Designing a minibinder for an OsmC family protein

The target is an OsmC family protein from Closterium sp. NIES-67, possibly a single domain of it. Its site spans a helical surface, the strand edges on either side and several loops. No binding has been measured here, and every structure and effect is a prediction.

Target sequence: MTAAVEGGFSFTSDLAPTNGVGGTAPTPMDYAAAAVAMCTATTVRLYADRKQWSLTHIAVTVEPTTPLPHGRLPEGLRLLLRLEGPLSAEQKERLLEIAGKCPVKQMMLGKMPQAIKTTLVDT

Starting binder, 93 residues: SSFSFDEAVAEALRLLNGKNFEVTVRFPRYDDGGWREREYTITFENGELRVRSSGDDRDARMMAAVFFAGMAVAIQFFDDIDDDDDFDDLDDD

Folding the sequences together gives this model.
């Protein structure tokens, strides 16, 4: 699949060999995890660039902390952060700390000042 | 402010500036046939964005949009994520 965006950017998709036929569509939880993982990767990238640290590659993997029965909510998410480049141990520790400050992750950890509320507005 | 997919991608290209990254969502599930892998990976390398998906092309496109939405959120709120509370110089770089 090629992305519709112009300007020297291309978008290619590959099917991963997982179970042969038909794959499973992403669930809302998969989408939420994707947003958190990308927000984390981007936050770390921006911080390293601002500090002019030589982060040559970042990989973020998100997975549930416990196996999930079909249709159940996970008990938690694990984000695996891989940092490549000539970085000191102190720089890596700082980047890990910065990864914890991603706004989407903070929202999920309940750091919003108020709870999420639902209001019926049309009766 | 509003985002479009095209705007999010263009902004990501500007910020990444040829740098490489990889983001993977992995949600194994258990059913009667054992564990199933569900994996969606987005990589950006040398100006090429590649999405690997266990679903069809529509699923991969939707997942890519969500990845970029997460990126857009990080960009928009980066000022709140710094040890000195001053990271407006991203626009100056």

Substitutions always refer to the binder, and each candidate is built on the best design so far, called the baseline.

The first candidate is F21M. Phe21, on the binder's first strand, rests against target Met38. Compared with the starting design, the substitution is predicted to enhance affinity. Met21 keeps that contact and also reaches target Ala41 and Ile58, probably because a flexible chain fits between helix and strand better than a rigid ring. F21M enters the baseline.

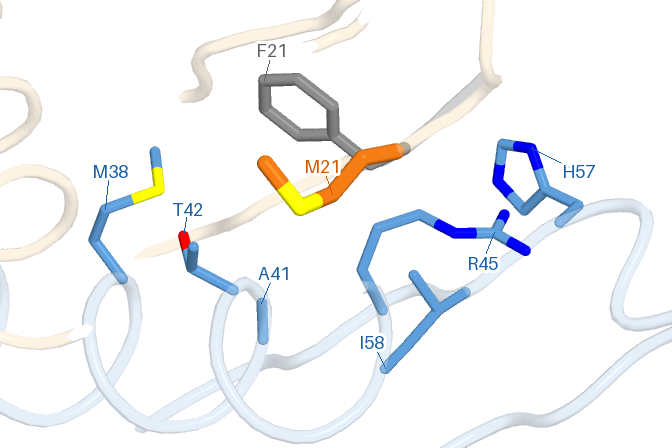
F21M near target Met38, Ala41 and Ile58, with the old side chain gray, the new one orange and target residues blue. In every panel, a dashed line is a polar contact in that particular model; the discussion ignores those that don't recur across predictions.

Next come T24I and F27M. Thr24 pairs its backbone with target Val60 and Val62 and touches Thr61, while Phe27 lies among target Met29, Ala33, Pro64, Leu68 and Leu77. The variant is modelled as a worse binder than the baseline. Ile24 keeps the same partners, and Met27 gives up Pro64 and Leu68 while adding Asp30. Either change could be responsible, and both are set aside.

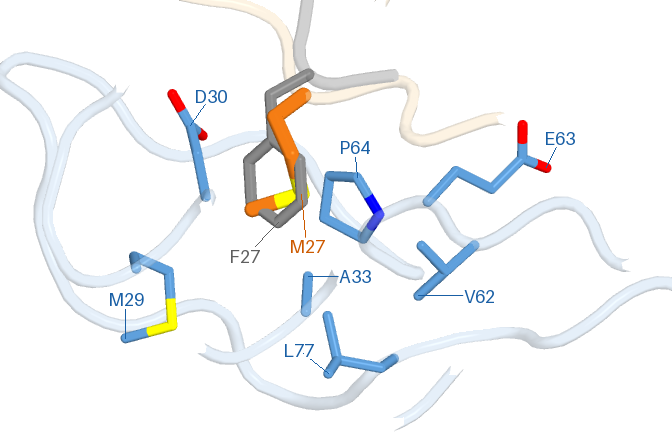
F27M among target Met29, Asp30, Ala33, Pro64 and Leu77.

A10K is paired with M21F. Ala10 has no steady target contact, and Met21 touches target Met38, Ala41 and Ile58. Together they push predicted binding downward. Lys10 finds no partner, and the restored ring misses Ala41. This agrees with the earlier preference for methionine, though the lysine may contribute. Neither is kept.

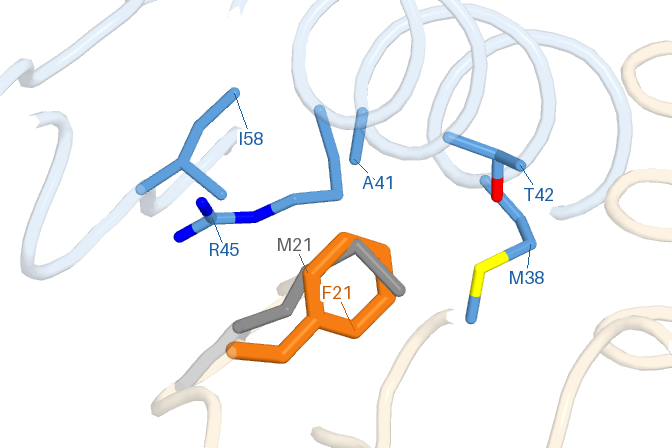
M21F beside target Met38, Ala41 and Ile58.

F3V alters a loop residue with no lasting hold on the target. Predicted affinity is essentially unchanged. Val3 also stays clear of the interface, which likely explains the indifference, and Phe3 remains.

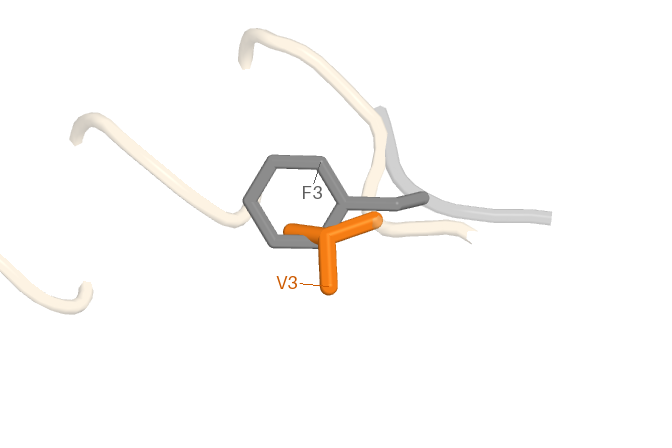
F3V, with no target residue near enough to draw.

T24I now appears alone, replacing the threonine that sits against target Thr61 in the strand pairing. Carrying it, the binder is expected to be weaker than the baseline. Ile24 preserves the backbone bonds and the Thr61 contact, so local contacts do not explain the loss, although binder Val25 slips off target Ala33 in both isoleucine variants. Thr24 stays.

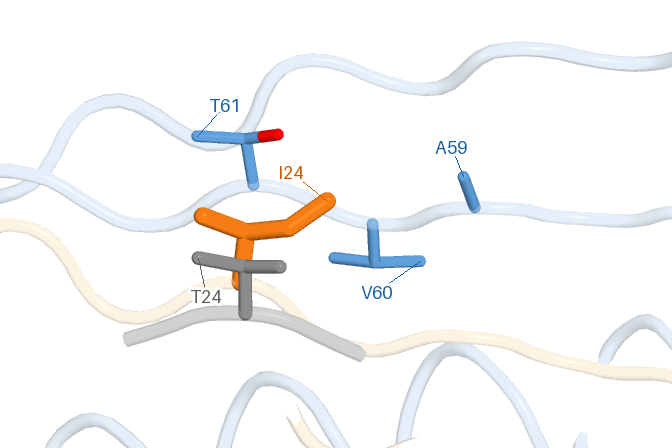
T24I opposite target Ala59, Val60 and Thr61.

V66G removes a side chain on the binder's second helix that meets target Tyr31 and Ala35. It is predicted to roughly preserve affinity. Gly66 only grazes that surface, but binder Met62 gains contacts with target Ala25, Pro26 and Tyr31, perhaps compensating. The baseline keeps valine.

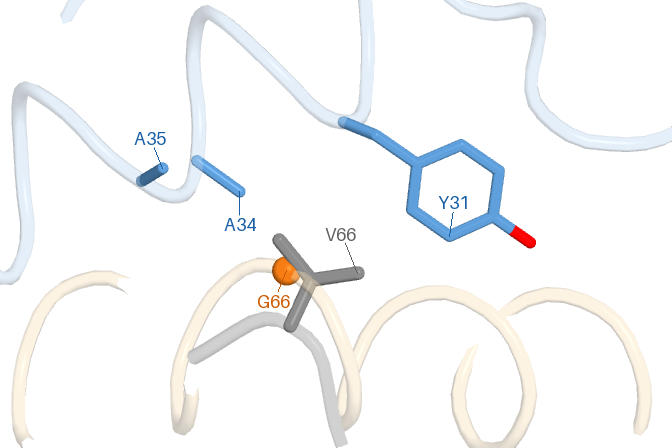
V66G facing target Tyr31, Ala34 and Ala35.

D6T comes with R38S. Asp6 makes no steady contact, whereas Arg38 leans on target Thr24 and forms a salt bridge with target Asp30. The variant is computed to bind about as well as the baseline. Thr6 remains unengaged and Ser38 hardly reaches either partner, suggesting that the salt bridge is dispensable. The pair is not adopted.

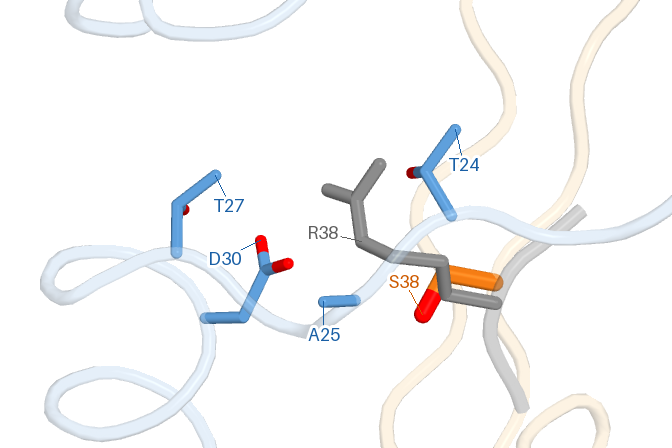
R38S near target Thr24 and Asp30.

F78I replaces a ring lying against target Leu46, Tyr47 and Arg50. Predicted binding barely moves. Ile78 still covers Leu46 and Tyr47, and its backbone hydrogen-bonds to Arg50, so a branched hydrophobic group seems an adequate stand-in. Phe78 is retained.

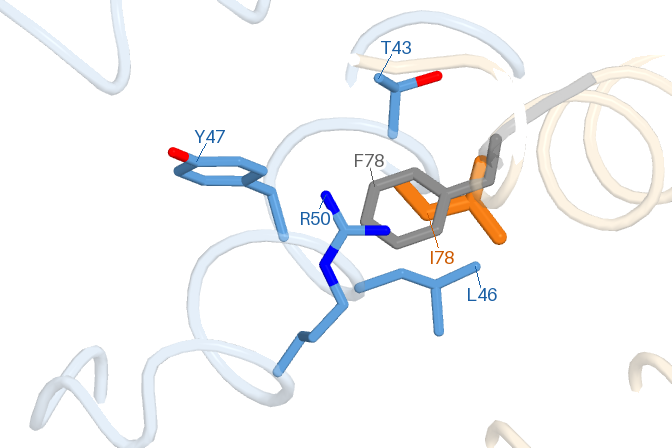
F78I against target Leu46, Tyr47 and Arg50.

The next candidate combines K19R, E37D and M63I. Lys19 forms a salt bridge with target Asp49 but lies near the like charge of target Arg45. Glu37 has no steady partner, and Met63 touches target Pro26, Asp30 and Tyr31. Predicted affinity improves. Arg19 keeps the salt bridge and rests on Arg45 and Leu46, Ile63 adds target Ala34, and Asp37 remains unengaged. Closer packing at 19 or 63 is a plausible cause, but the effects cannot be separated. All three join the baseline.

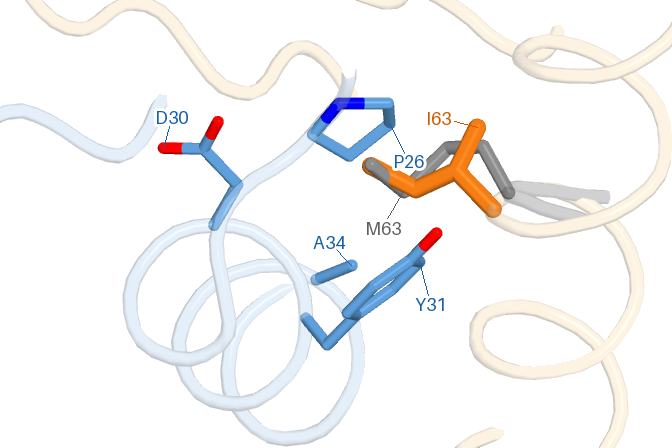
M63I over target Pro26, Asp30, Tyr31 and Ala34.

F27M returns, this time with W35G. Phe27 currently touches target Met29, Ala33 and Pro64, and Trp35 rests on target Pro67. With both changes, the binder is expected to be stronger than the baseline. Met27 meets Asp30 and Pro64, and Gly35 has no steady contact, while binder Tyr30 gains packing against target Leu68, Pro69 and His70. Swapping a bulky ring for glycine may let the binder's loop settle there. Both are carried forward.

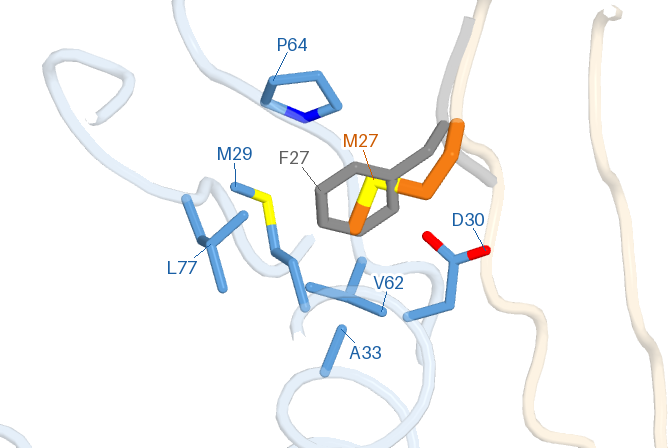
F27M near target Asp30, Ala33 and Pro64.

D31S changes a residue in that loop which touches target Pro67 and Leu68 and shares a backbone hydrogen bond with the latter. The prediction is that affinity holds about level. Ser31 loses the packing but keeps the bond, so the backbone probably matters more than the side chain here. Asp31 stays.

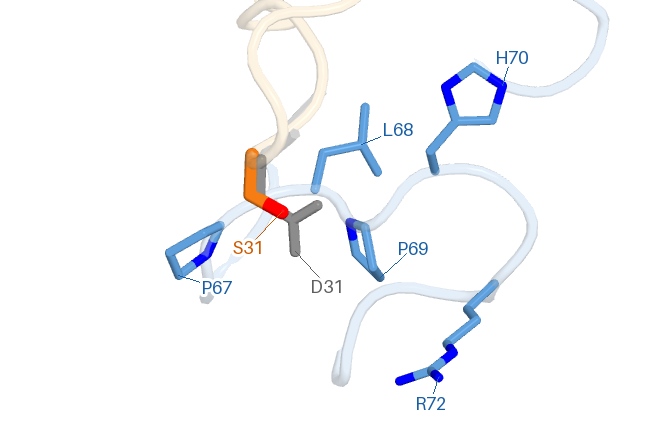
D31S alongside target Pro67, Leu68, Pro69 and His70.

I81L alters a loop residue whose backbone hydrogen-bonds to target Arg50. The variant is modelled as about as good a binder as the baseline. Leu81 only brushes Arg50, and binder Asp84 loses target Tyr47 and Lys51, but new packing by binder Phe77 and Phe87 may offset this. The substitution is left out.

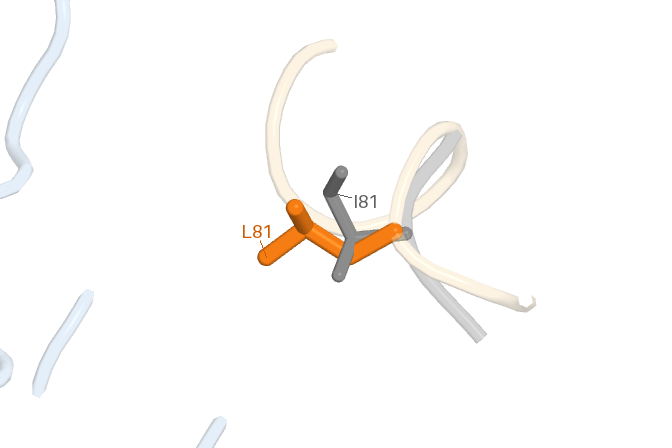
I81L, with no target residue in drawing range.

F77Y is combined with F87V. Phe77 sits on target Pro103, and Phe87 contacts target Tyr47, Ile98 and Lys101. The pair leaves predicted binding about where it was. Tyr77 keeps Pro103, while Val87 has no steady contact, suggesting that the ring at 87 is not essential. Both phenylalanines remain.

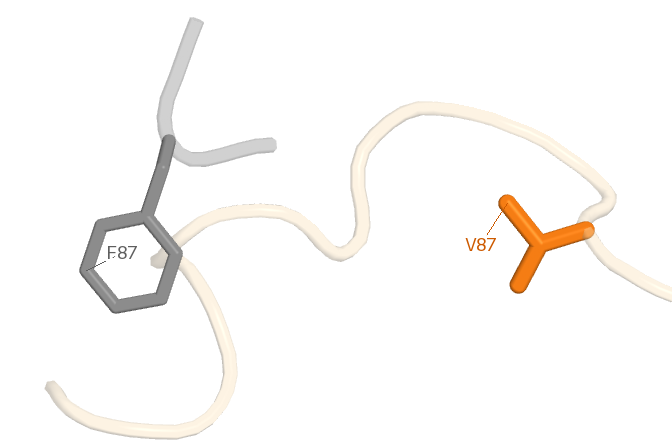
F87V, with the old binder overlaid on the new pose and no target residue near enough to draw.

R50Q accompanies F87W. The binder's Arg50 skims target Ser10, and Phe87 occupies the Tyr47, Ile98 and Lys101 patch. Computed affinity is much the same. Gln50 is equally peripheral, and Trp87 trades Lys101 for target Thr43. Position 87 thus appears tolerant of both smaller and larger groups. The baseline stands.

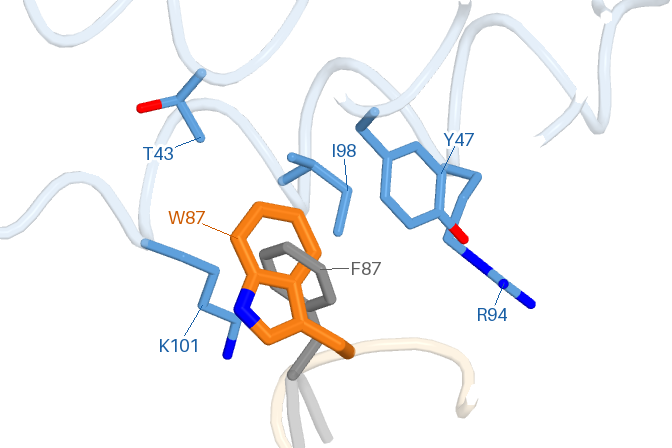
F87W among target Thr43, Tyr47, Ile98 and Lys101.

M27F reverts the methionine touching target Asp30 and Pro64, leaving Gly35 in place. The resulting binder is expected to differ little from the baseline. Phe27 adds target Met29, Ala33 and Leu77 to no evident benefit. Since either residue serves, the earlier joint gain probably comes from W35G. Met27 is kept.

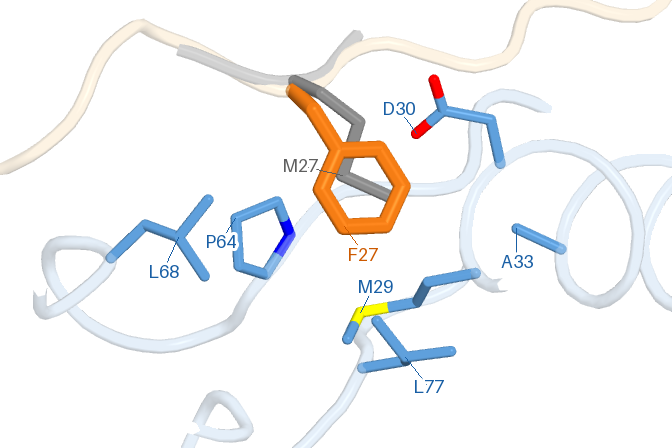
M27F among target Met29, Asp30, Ala33, Pro64 and Leu77.

G70A adds a methyl group where the binder's second helix passes lightly over target Ala35, Met38 and Cys39. It is predicted to enhance affinity. Ala70 packs against Ala35 and Met38, likely filling a small gap, and alanine also suits a helix better than glycine does. G70A enters the baseline.

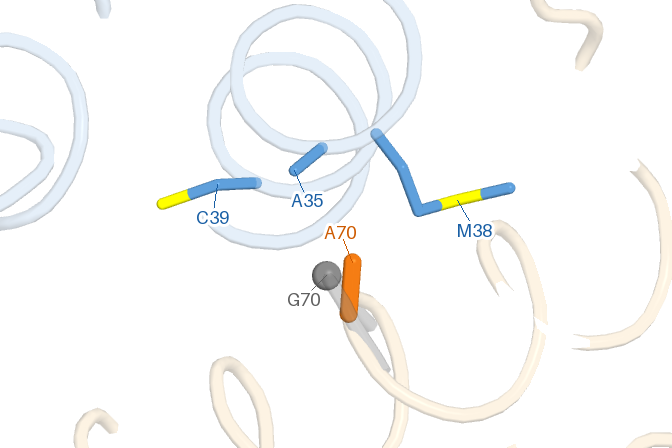
G70A facing target Ala35, Met38 and Cys39.

F5P replaces a ring in the binder's first helix that lies on target Phe9 and Phe11. The variant is modelled as a worse binder than the baseline. Pro5 makes no steady contact, so the loss probably reflects missing aromatic packing, possibly compounded by proline's effect on the helix. Phe5 stays.

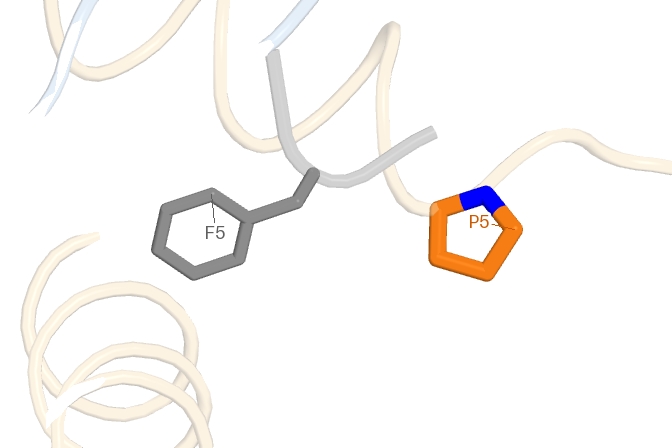
F5P, with the old binder superposed on the new pose and no target residue close enough to draw.

A10R and N46G change two residues without steady target contacts. Predicted binding shifts little. Neither replacement engages the target, which likely explains the result, and the tolerated positive charge at 10 points further to M21F in the earlier loss with A10K. Neither is adopted.

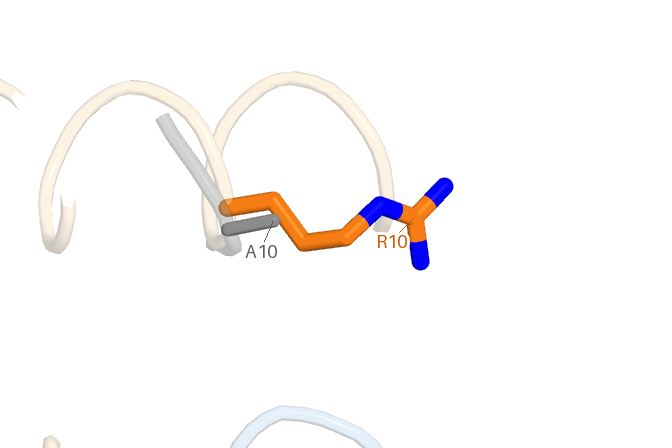
A10R, with no target residue near enough to show.

The best design carries K19R, F21M, F27M, W35G, E37D, M63I and G70A. It is predicted to bind far better than the start, with a confidently modelled interface.

Final binder: SSFSFDEAVAEALRLLNGRNMEVTVRMPRYDDGGGRDREYTITFENGELRVRSSGDDRDARMIAAVFFAAMAVAIQFFDDIDDDDDFDDLDDD

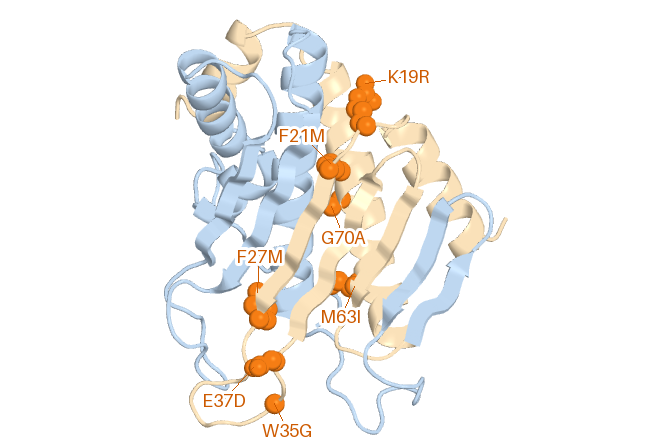
The final complex, with the target pale blue, the binder pale orange and side chains that differ from the start as orange spheres.

For this target, the predictions favor a binder that pairs with both strand edges and covers the helical surface between them with well-fitted hydrophobic groups. Binder residues 22 to 26 pair with target Ile58 to Val62, and residues 49 to 53 with target Gly8 to Asp14. Around target Met38, they favor flexible methionine at 21 and small alanine at 70, alongside Val23, Phe67 and Met71. Phenylalanine suits position 5, against target Phe9 and Phe11, and glycine appears to suit loop position 35. Arg19, bridging to target Asp49, and Ile63, over target Tyr31 and Ala34, are supported only as part of a group.

Positions 27 and 78 accept either hydrophobic residue tried, while 31, 38, 66, 81 and 87 tolerate losing contacts. The predictions argue against proline at 5, isoleucine in place of Thr24, a ring at 21, glycine at 70 and probably tryptophan at 35.